Designing a nanobody against the flagellar protein FliT

An arginine stands beside a patch of leucines and valines on a helical face of FliT, a flagellar protein from Chromobacteriaceae and the target of this nanobody. Nothing here has been tested at the bench: the structures and the effects on binding all come from a model.

The target sequence is: MTSQTARSALAELIEQLEPLTRELLEAANLRDRPRFSSLYGRSEAHVQQLLKTLEQEGRDQLSDEQREALHRVLIVREETQRQLANWAGQVKDELRTLSKSSKLNRQYKG

The starting nanobody is: QVQLQESGGGLVQPGGSLRLSCAASGFTFSVYYMSWVRQAPGEGREWVSYINPFGDETYYADSVKGRFTIARDNVKNTLYLLMDSLKSDDTAVYYCARADPLLILLDPYGGPGVWGQGTQVTVSS

Modelled complex:
Amino acid sequence: MTSQTARSALAELIEQLEPLTRELLEAANLRDRPRFSSLYGRSEAHVQQLLKTLEQEGRDQLSDEQREALHRVLIVREETQRQLANWAGQVKDELRTLSKSSKLNRQYKG
Amino acid sequence: QVQLQESGGGLVQPGGSLRLSCAASGFTFSVYYMSWVRQAPGEGREWVSYINPFGDETYYADSVKGRFTIARDNVKNTLYLLMDSLKSDDTAVYYCARADPLLILLDPYGGPGVWGQGTQVTVSS
């Protein structure tokens, strides 16, 4: 990949990643599993390509504006992880409740 | 309190193998990106590998690709690095880190990530 082609790919990847990352957080906040799963695959692909491009071409290909955009993306990704942790805790509580119901149902049937 | 504890390092001959482990506690391990980072004597830190929360997307530095395997066990809250075909250039302290790959990219010297104490790997004949 040439340096000019790398800079074009970086700009496009970063421009697409920021709104995608915000959509991921929204899906996490709403507990929307299908939407989250669809967006997650696309987000992962963008991050992987970004890492590959910068490993090959060097981090000095990023402008200050692009570095700031990626910092904003990182902040939102960290919040998304916090929401997934809350979501996982909610699922654990629901499974505890279902386990209690299963014990009660077994008692009545038996 | 978030804690990461590495183990499994040691002295090994070139061509040998090691398995590093990292026990995680104090956070919901299964939803975080996890990484291995190494630092050779007198050198900066080098990102070795990361694995996404689900364990189905991984990334390896070119220097270790094909020889190292990152894995995670979300039931045991443990991260692994399986190292094969070890070379003298692999001699380093290996750190387990809770770190998004973008953090690694943007700030290789630091950032708000959580790091373990490290485990020494020495490859010497």

Residues are numbered sequentially along each chain, with no antibody scheme. The site runs from the target's Tyr40 and Glu44, across Leu51 and Leu74, to that arginine, Arg77, and on to Ala85. Every edit is in the binder, and each mutant is compared with the parent sequence, the best design so far.

What happens with Asp100Gly and Leu102Thr, both in CDR3? The mutant is predicted to bind far more weakly. In the parent sequence, Asp100 forms a salt bridge with target Arg77, while Leu102 rests against target Val47, Val73 and Arg77. The mutant cannot be placed reliably on FliT. Losing either the charge or the hydrophobic bulk could be responsible, and neither edit is kept.

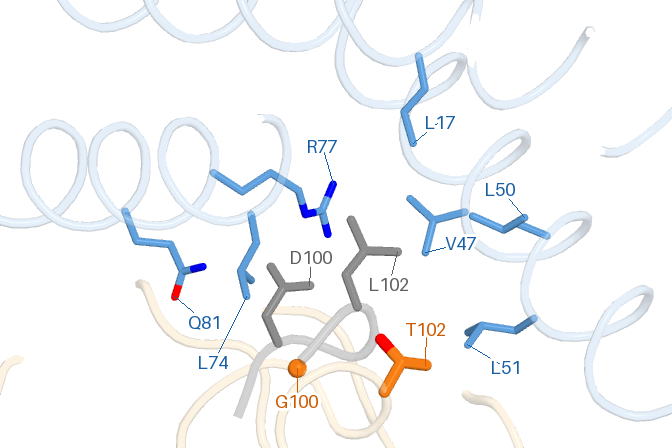
Asp100Gly and Leu102Thr are laid onto the parent's pose, with old side chains gray, new ones orange and target residues, including Val47 and Arg77, blue. Each close-up shows one of several predicted models, with close polar atoms joined by dashes; the description keeps to bonds found in a majority of the models.

How do Leu103Pro and Leu105Ile fare in the same loop? They are predicted to weaken binding greatly and are dropped. Binder Leu103 normally touches target Leu74, and binder Leu105 lies against target Leu50, Leu51 and Leu54 while its backbone hydrogen-bonds to target Arg59. No dependable binding arrangement emerges for the mutant. Proline and beta-branched isoleucine both restrict a backbone, so either might distort the loop.

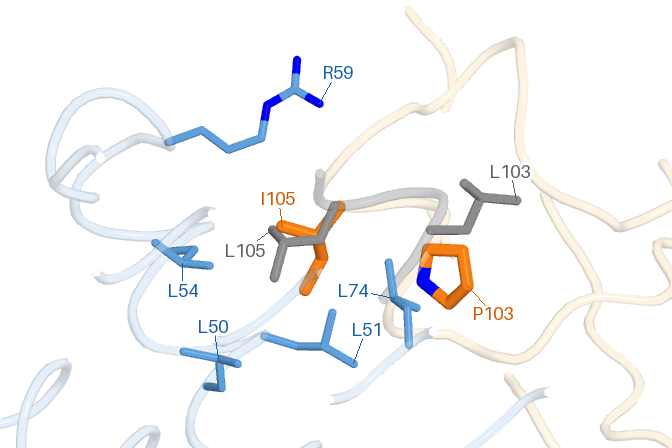
Leu103Pro and Leu105Ile appear with target Leu50, Leu51, Leu54, Arg59 and Leu74.

What does Asp100Gln do alone? Predicted binding is far weaker, so aspartate stays. Glutamine is longer and neutral, unable to reproduce the salt bridge to target Arg77, and the model finds no convincing placement for the mutant. This suggests that the aspartate's charge, its short reach or both matter greatly.

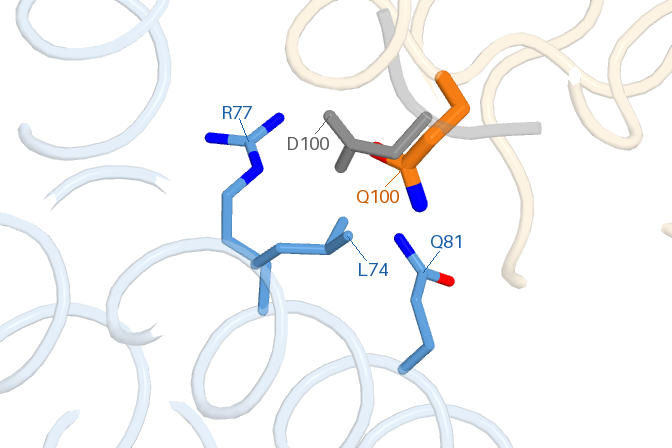
Asp100Gln is shown beside target Leu74, Arg77 and Gln81.

In CDR2, what follows from Tyr50Arg with Asn52His? A large loss of binding is predicted, and the pair is discarded. Binder Tyr50 hydrogen-bonds to target Gln48 and leans on target Leu51, whereas Asn52 only grazes target Tyr40 and Glu44. The mutant's position on FliT is uncertain, so a lost ring and crowding by histidine both remain possible causes.

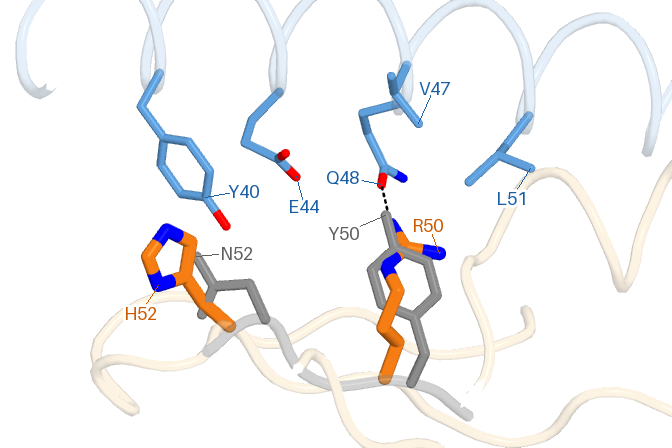
Tyr50Arg and Asn52His appear near target Tyr40, Glu44, Gln48 and Leu51.

What about Thr28Tyr in CDR1 with Pro112Glu in CDR3? Predicted binding is about the same, and the parent sequence stands. The tyrosine keeps threonine's contact with target Ala85 and adds target Ala88. Where proline has no lasting contact, glutamate forms a salt bridge with target Arg82 but also approaches the like-charged target Glu78. Contacts with target Val47 and Leu50 disappear elsewhere, so gains and costs may cancel.

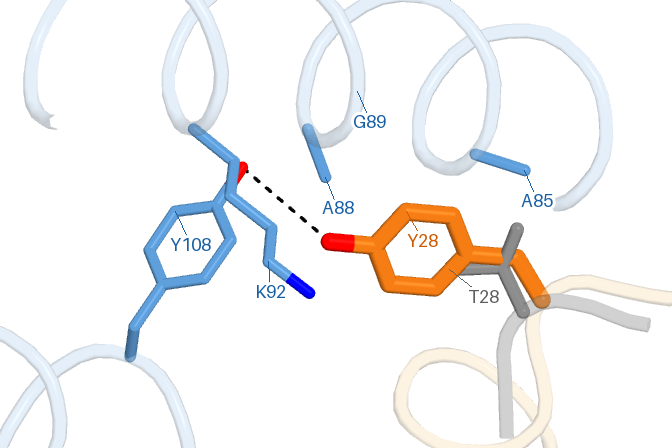
Thr28Tyr is drawn with target residues including Ala85 and Ala88.

Does Tyr59Phe, in CDR2, make a difference? It leaves predicted binding essentially unchanged and is not adopted. Removing the hydroxyl costs a hydrogen bond to target Glu55, but the ring still meets target Leu51 and now touches target Lys52. The ring seems to matter more than its hydroxyl.

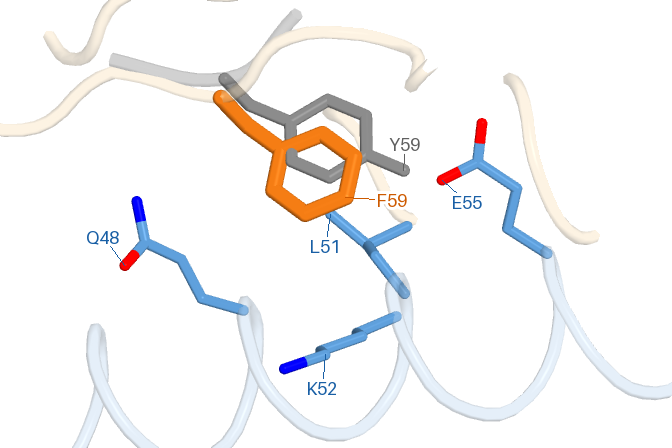
Tyr59Phe is shown with target Leu51, Lys52 and Glu55.

What is the effect of Val31Phe in CDR1? This mutant is predicted to bind more weakly and is set aside. Valine touches target Leu84 and Ala85, and phenylalanine exchanges the latter for target Ala88. Nearby, binder Tyr33 loses its hydrogen bonds to target Tyr40 and Arg77, suggesting that the added bulk displaces a useful neighbor.

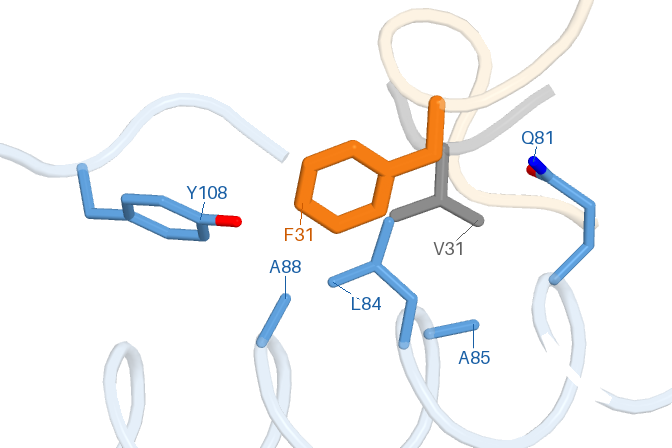
Val31Phe appears beside target Leu84, Ala85 and Ala88.

How does CDR3 respond to Gly113Ala? There is no clear change in predicted binding, so glycine remains. Neither residue stays in contact with FliT. Binder Leu105 loses its contact with target Leu50, apparently at little cost.

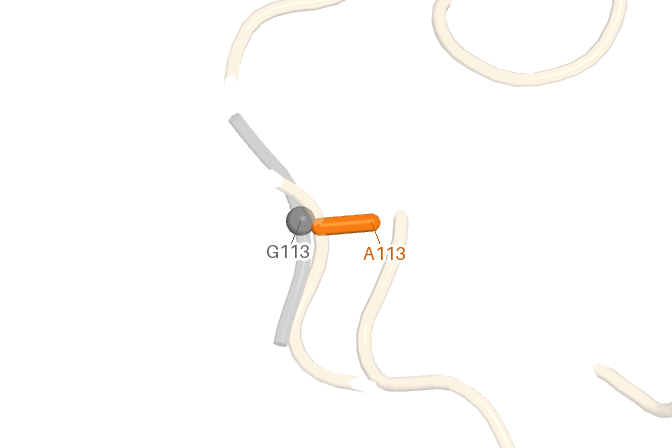
Gly113Ala is shown with no target residue close enough to draw.

What comes of Leu106Asn with Pro112Asn, also in CDR3? Together they are predicted to weaken binding, and neither is retained. Leu106 fits against target Arg67, Leu70 and His71, which the polar asparagine merely brushes. Binder position 112 makes no persistent contact before or after. Lost hydrophobic packing at 106 is the likelier cause, though the pair does not isolate it.

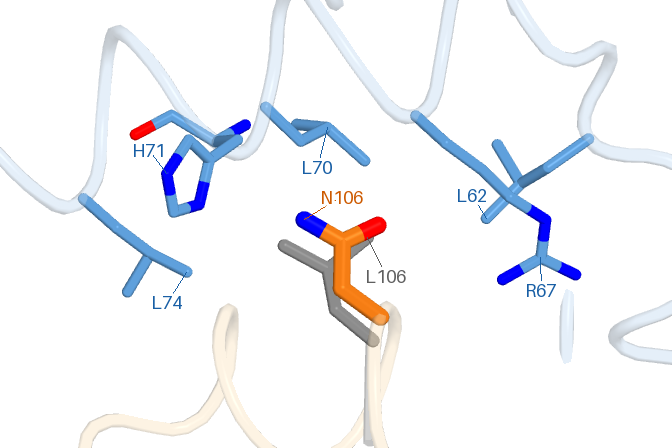
Leu106Asn is drawn near target Arg67, Leu70, His71 and Leu74.

Where do Tyr33His in CDR1 and Pro101Ala in CDR3 lead? Weaker binding is predicted, leaving the parent sequence in place. Tyr33 hydrogen-bonds to target Tyr40, Glu44 and Arg77, and the shorter histidine keeps only the bond to Tyr40. Binder position 101 shifts from target Val47 to target Leu51. Binder Tyr50 also changes partners, and binder Tyr59 loses its bond to target Glu55. The thinner polar network may explain the loss, but either edit could contribute.

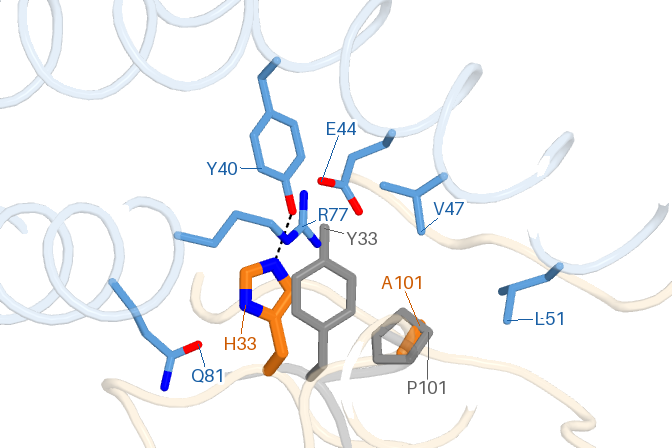
Tyr33His and Pro101Ala appear with target Tyr40, Glu44, Val47, Leu51 and Arg77.

What does Leu106Ile do? The mutant is predicted to bind about as well as the parent sequence, which is retained. Isoleucine keeps the contact with target Leu70 while giving up target Arg67 and His71. A hydrophobic contact with that leucine may be most of what this position needs.

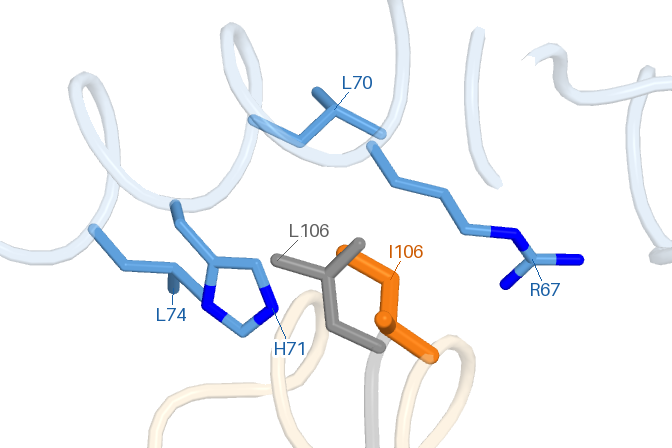
Leu106Ile is shown beside target Arg67, Leu70 and His71.

What results from Glu57Arg in CDR2? It is predicted to strengthen binding, and the mutant becomes the parent sequence. Glutamate scarcely reaches target Glu44 and Gln48, whereas arginine settles against both. The backbone of binder Val31 also gains a hydrogen bond to target Gln81. Better packing and the removal of a negative charge near target Glu44 are both plausible reasons.

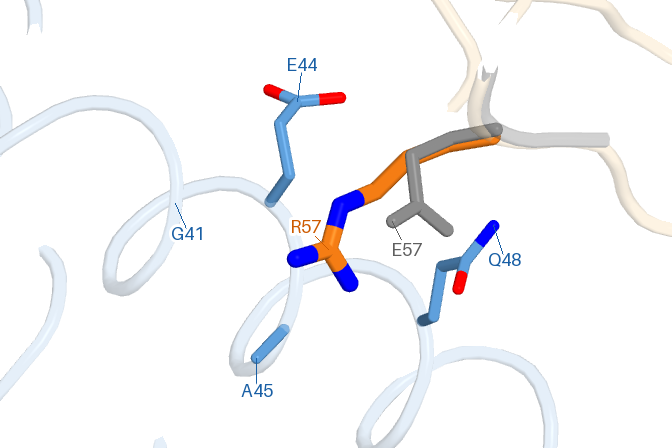
Glu57Arg is drawn with target Gly41, Glu44, Ala45 and Gln48.

How do Asn52Ile and Asp100Glu act together? Binding is predicted to be much weaker, and both are rejected. Glutamate preserves the salt bridge to target Arg77, and isoleucine presses on target Tyr40 and Glu44, which asparagine only skims. However, binder Phe54 loses target Tyr40, and binder Arg57 loses its packing against target Glu44. Isoleucine may displace its neighbors, or the longer acid may strain CDR3.

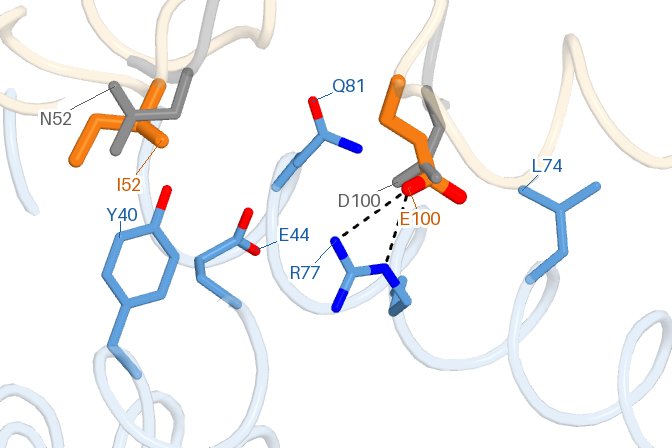
Asn52Ile and Asp100Glu appear with target Tyr40, Glu44, Leu74 and Arg77.

What happens with Tyr59Asn? The edit is predicted to weaken binding, so tyrosine stays. In the current parent sequence it lies along target Leu51 and Lys52, hydrogen-bonding to that lysine's backbone and to target Glu55. Asparagine hardly reaches target Gln48 and Leu51. Since phenylalanine is tolerated here, the missing ring is the probable cause.

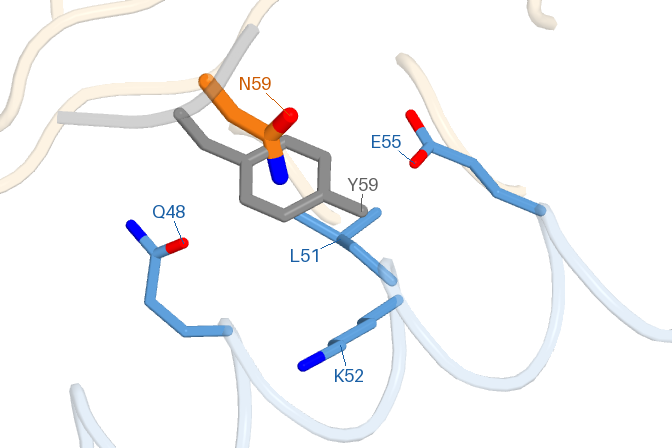
Tyr59Asn is shown near target Gln48, Leu51, Lys52 and Glu55.

How does Val31Gly fare? This mutant is predicted to bind more tightly and is carried forward. Glycine gives up valine's packing against target Leu84 and Ala85 and its backbone bond to target Gln81. In exchange, the backbone of binder Tyr33 bonds to that glutamine, binder Tyr50 bonds to target Glu44, and binder Asn52 meets target Tyr40. Less bulk may let the neighboring residues seat better, consistent with phenylalanine's opposite effect.

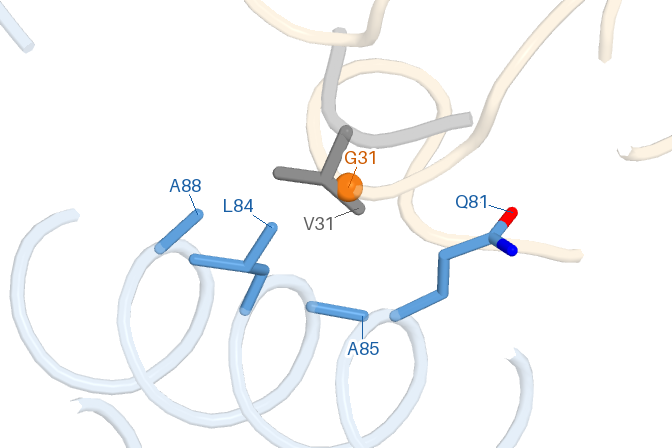
Val31Gly is drawn beside target Gln81, Leu84 and Ala85.

What do Tyr32Phe in CDR1 and Arg57Tyr in CDR2 bring? Tighter binding is predicted, and both enter the parent sequence. Phe32 keeps the contacts with target Gln81 and Ala85 and adds target Arg82. Arg57, by now resting on target Gly41 and Glu44, gives way to a ring against target Tyr40 and Glu44. Either edit could supply the gain, but a positive charge at 57 appears unnecessary.

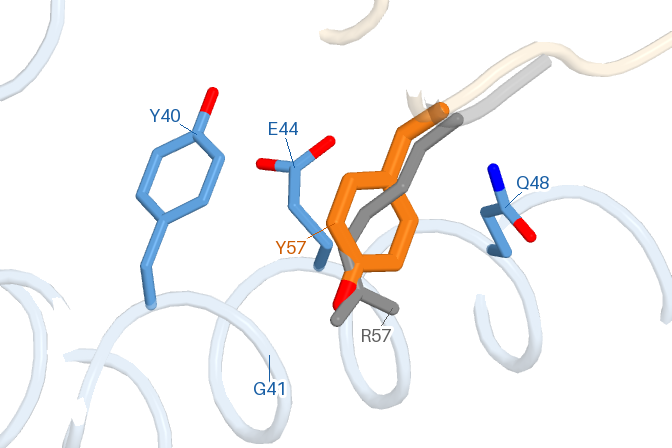
Arg57Tyr appears with target Tyr40, Gly41, Glu44 and Gln48.

What follows from Thr28Ile with Asn52Ile? The pair is predicted to weaken binding sharply and is not kept. Binder position 28 touches target Ala85 either way. Asn52 now hydrogen-bonds to target Tyr40, and isoleucine replaces that bond with packing against target Tyr40 and Glu44. Binder Tyr33 loses its own bond to that tyrosine, and binder Phe54 leaves target Phe36 and Tyr40. Both mutants containing Ile52 dislodge Phe54, which casts suspicion on the isoleucine without isolating it.

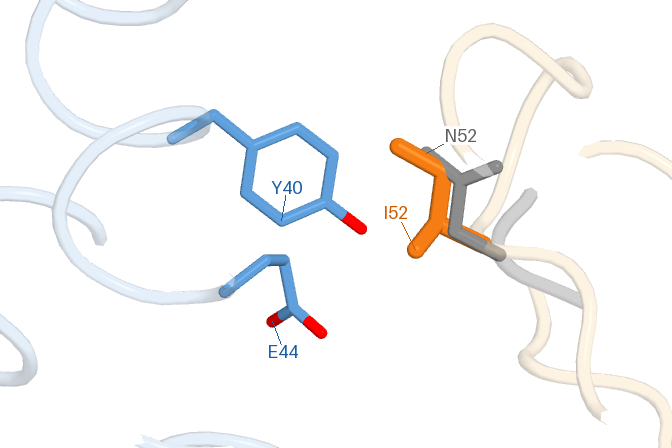
Asn52Ile is shown beside target Tyr40 and Glu44.

What is the effect of Tyr57Glu, which restores the starting residue? The mutant is predicted to bind more weakly, so tyrosine remains. Glutamate loses the contact with target Tyr40 and touches only target Glu44. Lost aromatic packing and repulsion between the acids probably both count against it.

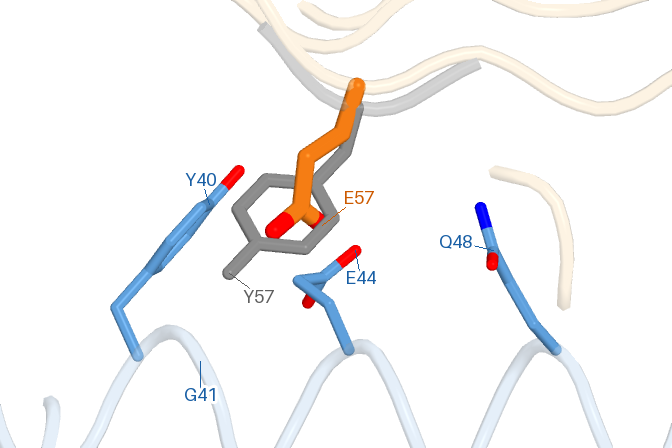
Tyr57Glu is drawn near target Tyr40, Gly41, Glu44 and Gln48.

The best design overall carries Val31Gly, Tyr32Phe and Glu57Tyr, the last reached by way of arginine. It is predicted to bind far more tightly than the starting nanobody, and its interface is modelled with confidence.

Its sequence is: QVQLQESGGGLVQPGGSLRLSCAASGFTFSGFYMSWVRQAPGEGREWVSYINPFGDYTYYADSVKGRFTIARDNVKNTLYLLMDSLKSDDTAVYYCARADPLLILLDPYGGPGVWGQGTQVTVSS

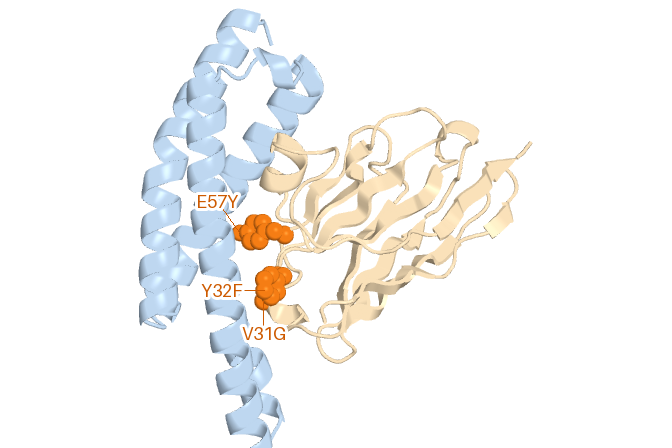
The whole final complex shows FliT in pale blue and the nanobody in pale orange, with side chains that differ from the start as orange spheres.

In CDR3, the predictions favor an aspartate at binder position 100, facing target Arg77, followed by hydrophobic side chains. Binder Pro101, Leu102, Leu103, Leu105 and Leu106 cover the target's leucine and valine patch, and isoleucine serves about equally at 106. Around target Tyr40 and Glu44, the favored binder offers hydrogen bonds from Tyr33, Tyr50 and Asn52, with aromatic packing from Phe54 and Tyr57. It also has a ring at 59 against target Leu51, and glycine at 31 beside phenylalanine at 32.

The predictions argue against losing the charge at binder position 100, adding bulk at 31, placing an acid at 57 or removing the ring at 59. On the less certain evidence of paired edits, they also favor keeping the CDR3 leucines free of polar or proline substitutions, and leaving Tyr33, Tyr50 and the small, polar Asn52 intact.